The target is a BLUF domain-containing protein from Vibrio.

Target sequence: MSRGNKMKLTKLIYTSSMSDKCNLDEIDNILAEAIGRNASKNITGVLYYSNHYFFQCLEGENKDIEEVFTLIEKDKRHTNIMVVEKAPIATRQFGEWAMAYILQSPLLVPMHQRLMDSDEFDPRLITPTNAHLLLEELKNYLPKAYLATLQ

Starting minibinder: MKLRAKSREEAIQLIFSLGGMLGQFFAKSGDEESYKRNKEFVERAKKQLAENKDSTTVDVSKEDMEEILKVLKAFFPPLYEKLKKYVVED

This is the structural model for those sequences.
């Protein structure tokens, strides 16, 4: 089984609504589960949370993406799943991350106003075009040290 | 030392997002001691905000603030520049 960048990779971008009873404290558990699941299937990606909505990009072999998405669809911690795009890709954008995580923050530039002309993240305004732009912005907020610089 | 926001909502967002980004960084780095200290910092900050529902500031020990600023300056420079605007020395 190949893990290389030359495999046929699929990118899946979707949004969802966090359950009414979930809160920011529960996101750590969601992230830990996603990291374990994604690593075991050679899936990489990013999770963005803002205004009770999730925005997620998954990258991997199509069969693995479909298996994980079936589990995601059954997860009661979110609802209203909307697929923005599912398409083949040549290379991974978040290949060093089983699941990177970014929370909307006053420390970030105001991405929603620039990319979707909205004060808040709104899944109904997401298109493949502005989703790609959002992913580029999110990547810029991940730590700059992808190599083993801690040693 | 303190982190002073313009509103309670902003203070909450600041604490949760800072905690999440640093937690992810320490976890990926394999630094269990810093990961634990970060979680403790977040819990202390959340407790302060819960106990005083009118507060827009969070007390942060000098040790915690220095560690946070050091990590952001080295690994998250744009966030470092933004966070400095919230820091109040006392």
């Amino acid at each position: 089984m190949s893990r290389g960048n030359k495999m046929k990779l699929t990118k899946l971008i979707y949004t969802s609504s966090m359950s009414d009873k979930c809160n920011l404290d529960e996101i750590d558990n969601i992230l830990a589960e996603a990291i374990g699941r994604n690593a075991s299937k050679n899936i990489t990606g990013v999770l963005y949370y803002s205004n009770h909505y999730f925005f997620q990009c998954l990258e991997g072999e199509n069969k693995d993406i479909e298996e994980v998405f079936t589990l995601i669809e059954k997860d009661k911690r979110h609802t209203n799943i909307m697929v923005v795009e599912k398409a083949p890709i040549a290379t991974r954008q978040f290949g060093e991350w089983a699941m990177a995580y970014i929370l909307q923050s006053p420390l970030l530039v105001p991405m929603h106003q620039r990319l979707m002309d909205s004060d808040e993240f709104d899944p109904r305004l997401i298109t493949p075009t502005n989703a790609h732009l959002l992913l580029e912005e999110l990547k810029n907020y991940l730590p700059k040290a992808y190599l083993a610089t801690l040693q | 030392m303190k982190l002073r926001a313009k509103s309670r909502e902003e203070a909450i967002q600041l604490i949760f997002s800072l905690g999440g980004m640093l937690g992810q960084f320490f976890a990926k780095s394999g630094d269990e001691e810093s990961y634990k200290r970060n979680k403790e910092f977040v819990e202390r900050a959340k407790k302060q905000l819960a106990e005083n529902k009118d507060s827009t500031t969070v007390d942060v020990s000098k040790e915690d603030m220095e560690e946070i600023l050091k990590v952001l300056k080295a690994f998250f420079p744009p966030l470092y520049e933004k966070l400095k605007k919230y820091v109040v020395e006392d």

All structures and outcomes here are computational predictions, and none has been tested by experiment.

The first candidate carries p.Phe75Met in the binder's third helix, a substitution expected to reduce affinity. Phe75 rests against the target's Ala145 and shares a backbone hydrogen bond with its Lys144. Methionine loses both contacts and meets the target's Tyr146 instead. Since that bond involves no side chain, its loss suggests a local shift in the fit. The starting design remains the parent sequence.

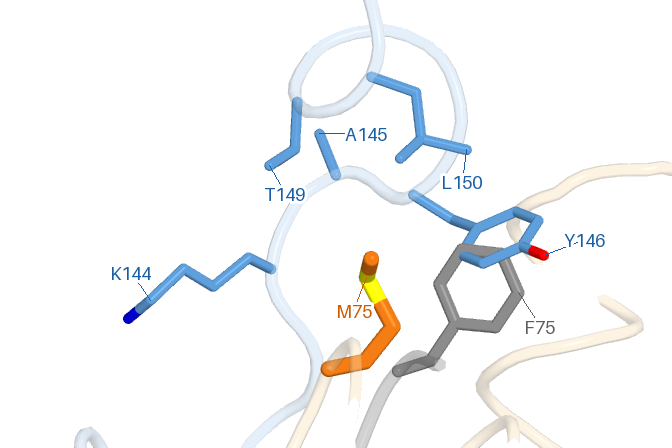
The p.Phe75Met site near target Lys144, Ala145 and Tyr146, with the old side chain gray, the new one orange and the target blue. Throughout, dashed lines are the polar contacts of just the one model drawn; the text follows the consensus of the predictions, so the two can differ.

With p.Lys46Tyr, in helix 2, affinity is expected to fall sharply. Lys46 forms a salt bridge with the target's Asp25, and the candidate cannot be placed reliably on the target. A neutral ring cannot replace that charge pairing, which probably explains the loss. Lysine stays.

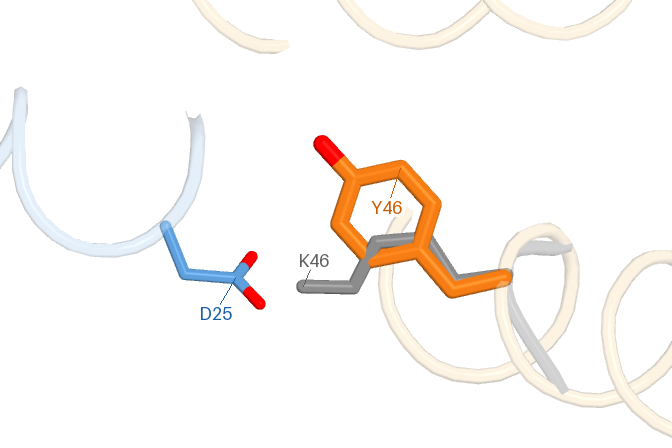
The p.Lys46Tyr site beside target Asp25, overlaid on the parent's pose.

Together, p.Gln13Asp, p.Phe16Tyr, p.Phe25Leu and p.Phe75Asp are expected to enhance affinity. In helix 1, Gln13 only grazes the target's Pro106, whereas Asp13 hydrogen-bonds to its Gln104. Tyr16 preserves the ring's contact with target Leu24, and its hydroxyl allows a new hydrogen bond to target Asp25. Leu25 keeps target Pro143 and adds Ala148, while Asp75 gives up the phenylalanine's contacts. The new polar bonds plausibly help, although no substitution can be credited alone. All four enter the parent sequence.

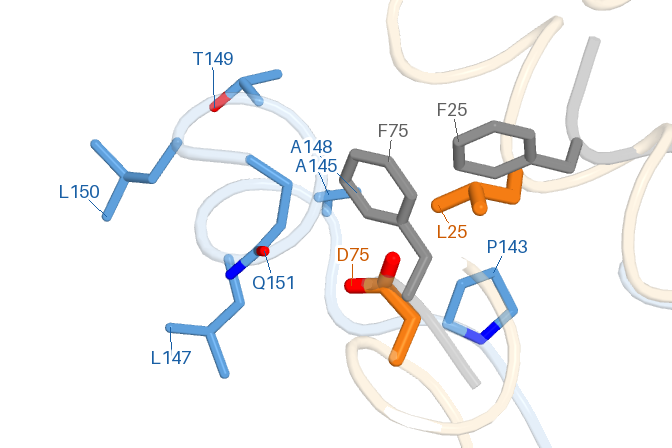
The p.Phe75Asp and p.Phe25Leu sites near target Pro143, Ala145, Leu147 and Ala148.

The next candidate combines p.Asp13Tyr, p.Leu14Lys, p.Leu25Ile and p.Tyr86Arg, and is expected to reduce affinity greatly. No dependable complex emerges. In the parent, Leu14 and helix 4's Tyr86 cover the target's Pro106 and Leu107, a nonpolar patch that seems ill suited to two positive charges. Asp13's bond to target Gln104 and Leu25's fit against target Pro143 are also at stake. The set is discarded.

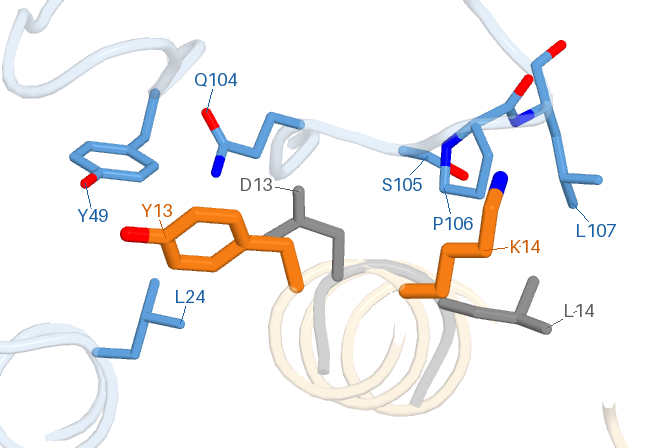
The p.Asp13Tyr and p.Leu14Lys sites near target Gln104, Pro106 and Leu107, overlaid on the parent's pose.

On its own, p.Asp13Asn is expected to reduce affinity steeply. Asparagine is nearly the same size as aspartate, yet it loses the hydrogen bond to target Gln104 and only brushes that residue. The binder's Lys82 also loses a bond to the backbone of target Leu107. This suggests that the site prefers a carboxylate, a stronger hydrogen-bond acceptor than an amide. Asp13 is retained.

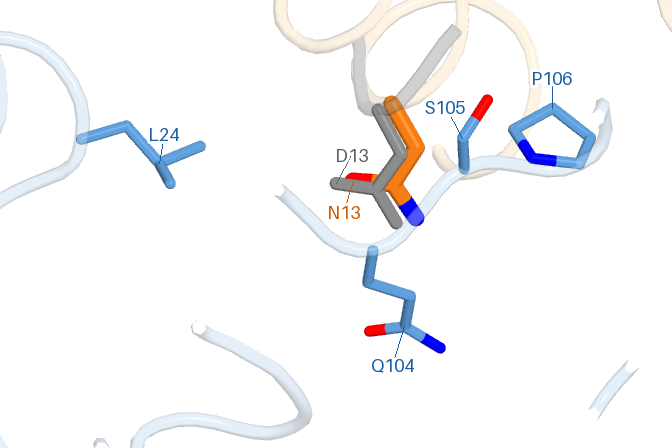
The p.Asp13Asn site near target Gln104 and Pro106.

The substitution p.Met21Phe, in helix 1, is expected to enhance affinity. Methionine hardly reaches the target's Ser105 and Leu107, while phenylalanine settles against its Ile102 and Leu108. A broad, rigid ring probably fills this hydrophobic space better, enough to outweigh contacts lost by the binder's Phe76 and Lys82. Phe21 joins the parent sequence.

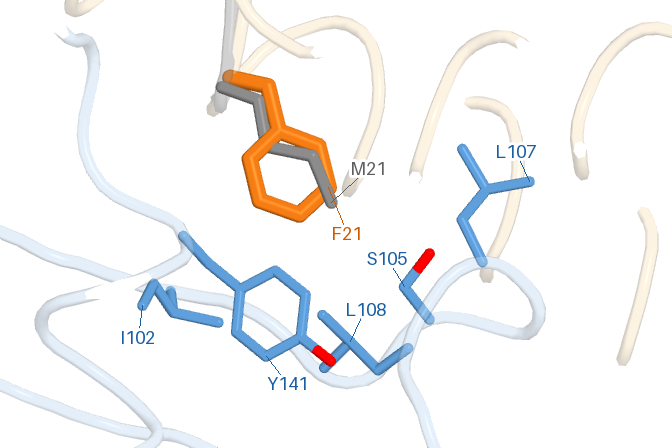
The p.Met21Phe site among target Ile102, Leu107 and Leu108.

For p.Glu10Asp, also in helix 1, affinity is expected to stay about the same. The shorter acid largely withdraws from target Pro106, so that contact appears dispensable. Elsewhere, the binder's Gly20 gains a backbone hydrogen bond to target Tyr101, while its Leu18 and Phe21 each lose a contact. The parent is unchanged.

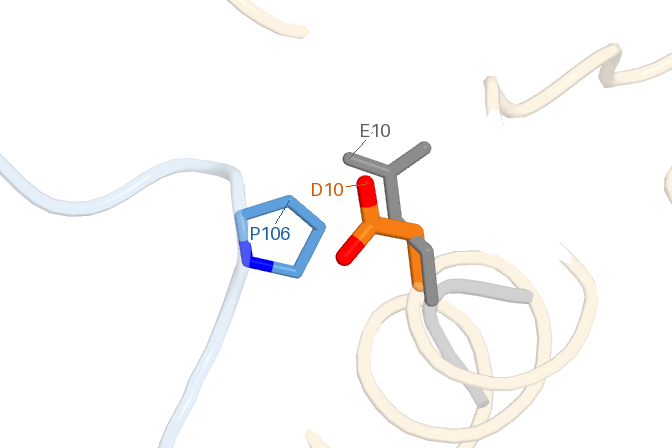
The p.Glu10Asp site beside target Pro106.

Combining p.Leu18Gln, p.Gly19Pro and p.Phe76Glu is expected to reduce affinity severely. The candidate has no trustworthy binding position. In the parent, Leu18 touches target Leu107 and the loop residue Phe76 touches target Pro143, so two nonpolar partners become polar. Proline may also distort helix 1, since it lacks a backbone amide hydrogen. Any of these could be responsible, and none is kept.

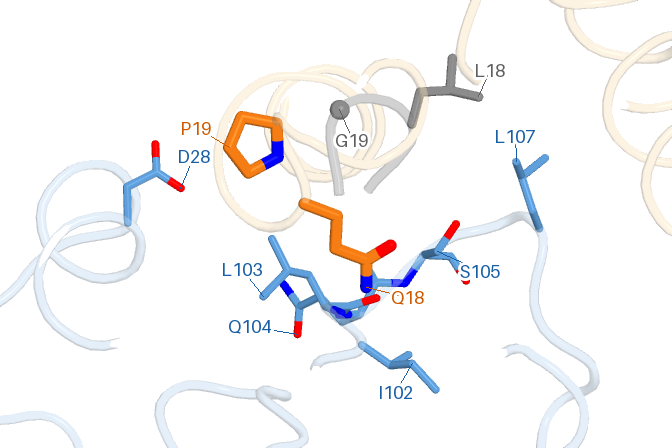
The p.Leu18Gln and p.Gly19Pro sites near target Ile102, Ser105 and Leu107, overlaid on the parent's pose.

A candidate bearing p.Asp13Val, p.Lys82Met and p.Lys85Phe is expected to lose much of its affinity. Its placement is uncertain, so only the parent's contacts offer clues. In helix 4, Lys82 lies against target Leu107 and Lys85 has no lasting partner. Valine's side chain cannot hydrogen-bond to target Gln104, making position 13 a reasonable suspect. The parent stands.

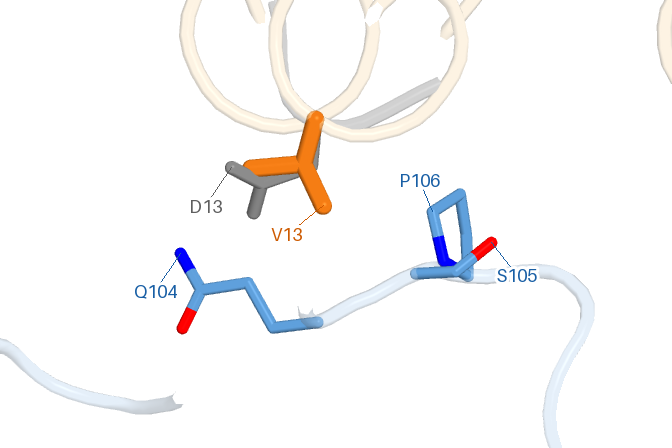
The p.Asp13Val site near target Gln104, Ser105 and Pro106, overlaid on the parent's pose.

Introducing p.Asp75Leu is expected to leave affinity essentially unchanged. Aspartate only skims target Ala148, whereas leucine reaches the target's Tyr146 and Leu150. Meanwhile, the binder's Phe21 trades target Ile102 and Leu108 for Pro143. Packing seems to be redistributed without net benefit, and Asp75 remains.

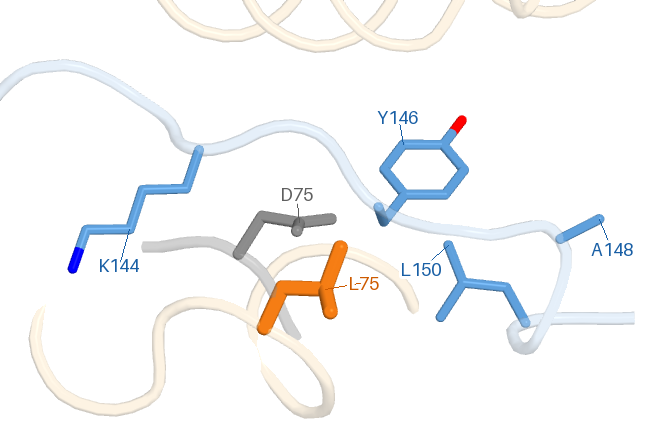
The p.Asp75Leu site near target Tyr146, Ala148 and Leu150.

Taken together, p.Leu18Trp, p.Leu25Ile, p.Lys28Ile and p.Asp75Tyr are expected to reduce affinity drastically. No convincing arrangement of the two chains is found. The parent's Lys28, in helix 1, lies along target Trp97 and hydrogen-bonds to the backbone of target Glu96, a bond that isoleucine's side chain cannot make. Tryptophan might also crowd target Leu107. The causes cannot be separated, and all four are dropped.

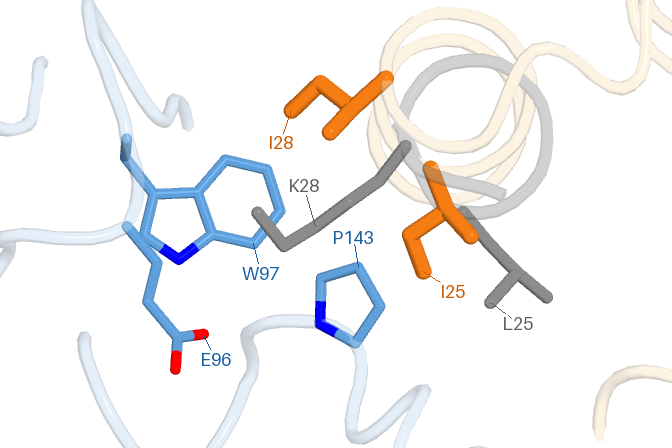
The p.Lys28Ile and p.Leu25Ile sites near target Glu96, Trp97 and Pro143, overlaid on the parent's pose.

With p.Asp13Phe, p.Leu18Ile and p.Lys82Gln, a large reduction in affinity is expected. Phe13 spreads over the target's Leu24, Tyr49, Leu103, Gln104 and Pro106, but forfeits the hydrogen bond. Ile18 loses hold of target Leu107, which Gln82 still touches. The ring's wider contact apparently does not compensate for what the set removes, and the parent is kept.

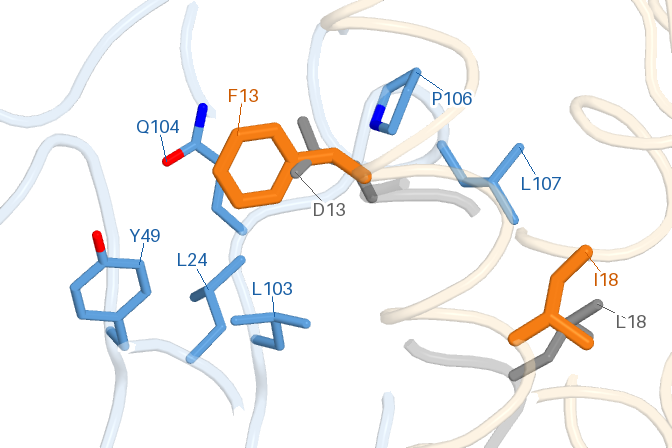
The p.Asp13Phe and p.Leu18Ile sites near target Leu24, Tyr49, Gln104 and Leu107.

The substitutions p.Asp13Thr, p.Phe76Trp and p.Leu79Trp are jointly expected to reduce affinity markedly. The binding position is left unresolved. In the parent, Leu79 of helix 4 touches target Leu107 and Tyr141, with Phe76 nearby on target Pro143. Two tryptophans may overfill this region, although losing the carboxylate at position 13 could suffice. None is adopted.

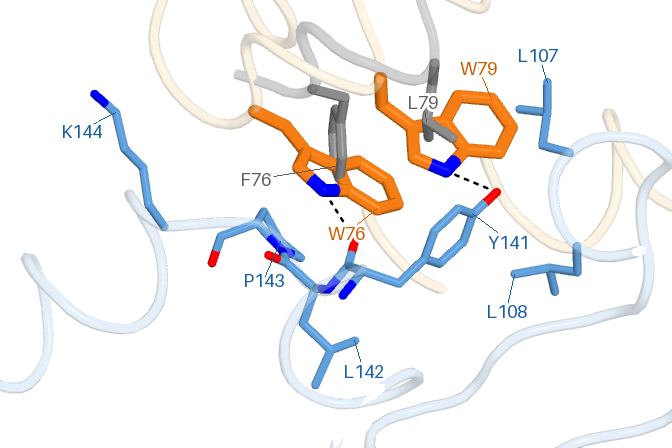
The p.Phe76Trp and p.Leu79Trp sites near target Leu107, Tyr141 and Pro143, overlaid on the parent's pose.

Next come p.Glu10Asp, p.Lys28Met and p.Leu79Val, which together are expected to reduce affinity. Met28 touches target Trp97 and Tyr146 but loses the bond to target Glu96. Val79 keeps both of leucine's partners, while the binder's Phe21 slips off target Ile102 and Leu108. Because Asp10 alone makes little difference, the cost probably lies with the other two, perhaps with the lost hydrogen bond. The parent carries on.

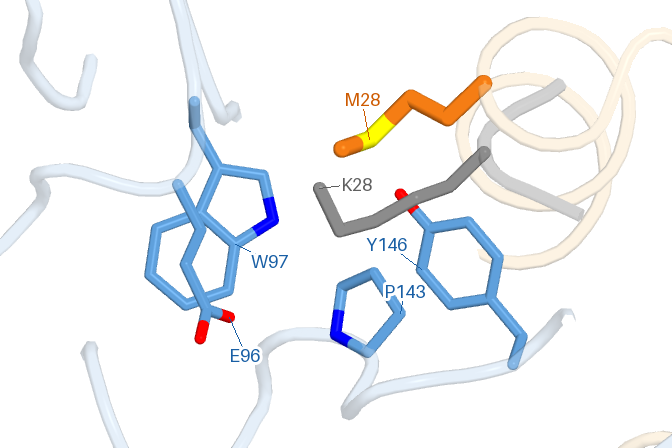
The p.Lys28Met site near target Glu96, Trp97 and Tyr146.

The combination of p.Ala5Leu, p.Glu10Asp and p.Pro78Leu is expected to enhance affinity. Neither Ala5, in a loop, nor Pro78, in helix 4, has a persistent target contact. Leu5 now reaches target Pro106 as Asp10 draws back from it, and Leu78 meets target Tyr141. With Asp10 neutral on its own, the likely gain comes from one or both leucines covering these rings. All three pass into the parent sequence.

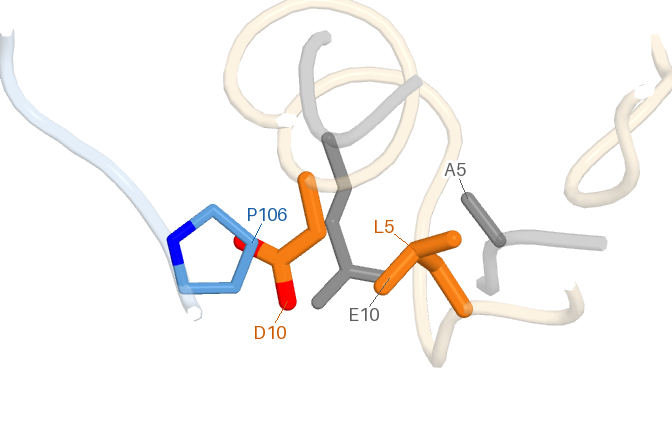
The p.Glu10Asp and p.Ala5Leu sites beside target Pro106.

The loop substitution p.Ser7Thr is expected to have no appreciable effect on affinity. Neither residue engages the target steadily, so the added methyl group presumably has little to act on. Ser7 stays.

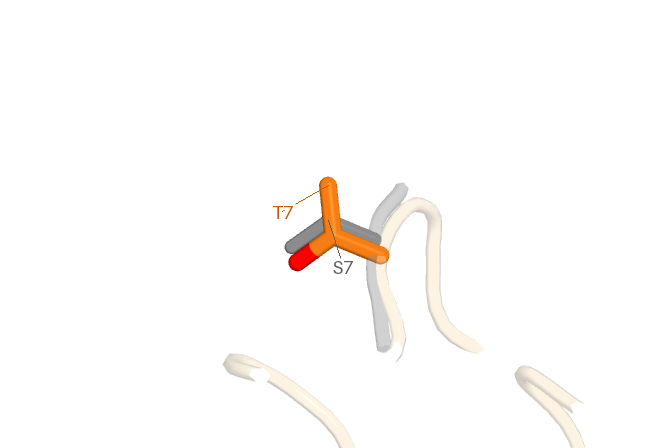
The p.Ser7Thr site, with no target residue close enough to draw.

A candidate with p.Thr57Ser, p.Leu79Val and p.Lys82Ala is expected to bind about as strongly as its parent. Position 57, in strand 2, remains out of contact. Val79 keeps target Tyr141 but releases Leu107, which Ala82 still reaches. The binder's Asp13 shifts from target Gln104 to Ser105, and its Ser17 gains a hydrogen bond to the backbone of target Leu103. This exchange may balance out, and it suggests that the Gln104 bond is only part of aspartate's value. The parent is retained.

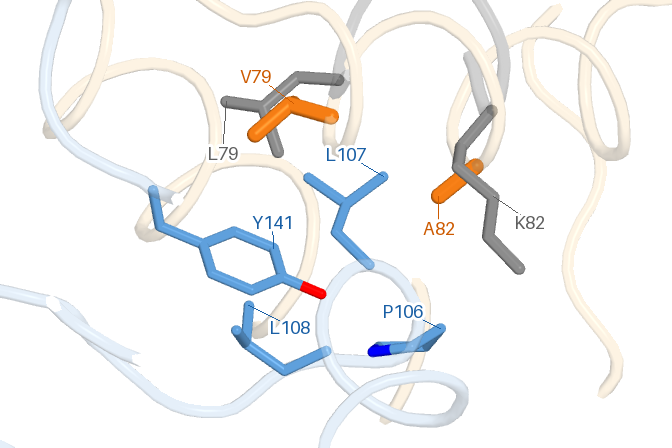
The p.Leu79Val and p.Lys82Ala sites near target Leu107 and Tyr141.

Applying p.Gln24Phe, p.Lys28Ile and p.Leu78Thr is expected to reduce affinity sharply. No credible complex is obtained. The parent's Gln24, in helix 1, and Lys28 both lie against target Trp97 and bond to the target's backbone, at Tyr101 and Glu96 respectively. Nonpolar replacements would leave those backbone groups without their partners, and threonine may cover target Tyr141 less well than leucine. The set is not carried forward.

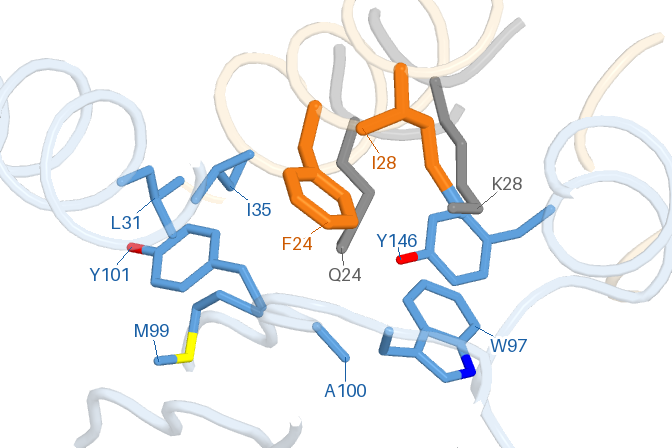
The p.Gln24Phe and p.Lys28Ile sites near target Trp97, Ala100 and Tyr101, overlaid on the parent's pose.

The best design overall carries p.Ala5Leu, p.Glu10Asp, p.Gln13Asp, p.Phe16Tyr, p.Met21Phe, p.Phe25Leu, p.Phe75Asp and p.Pro78Leu. Its interface is confidently predicted, and its affinity is expected to be greatly enhanced over the start.

Final sequence: MKLRLKSREDAIDLIYSLGGFLGQLFAKSGDEESYKRNKEFVERAKKQLAENKDSTTVDVSKEDMEEILKVLKADFPLLYEKLKKYVVED

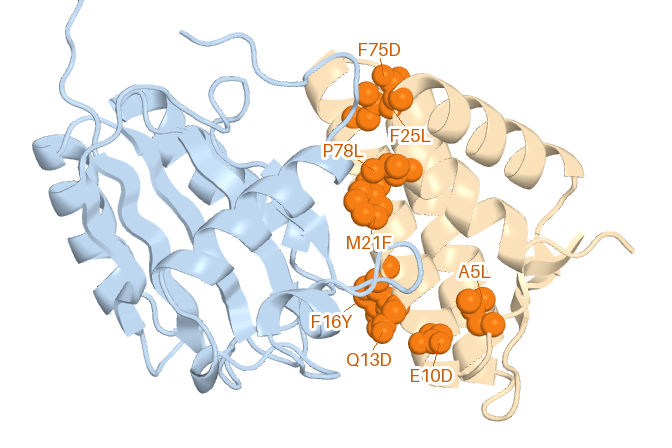
The final complex, with the target pale blue, the binder pale orange and side chains that differ from the start as orange spheres.

Against this target, the predictions favor a hydrophobic surface supported by well-placed polar groups. The binder's Leu5, Leu14, Leu79, Leu83 and Tyr86 cover the target's Pro106 and Leu107, while its Leu25, Phe76 and Leu78 cover target Tyr141 through Pro143. An aromatic ring at binder position 21, facing target Ile102, has the support of a single substitution.

Among the polar groups, the evidence is clearest for aspartate at binder position 13, near target Gln104, and lysine at 46, paired with target Asp25. The final model also links binder Tyr16 to target Asp25, Ser17 to target Ser105 and Lys39 to target Asp28, while binder Gln24 and Lys28 bond to the target's backbone. Binder positions 7 and 10 tolerate conservative changes, and 75 accepts aspartate or leucine.

The predictions argue against replacing Asp13 or Lys46. Less certainly, since these changes come only in combinations, they discourage nonpolar residues at binder positions 24 and 28, charges at 14 and 76, proline within helix 1, and tryptophan where a smaller hydrophobic side chain already fits.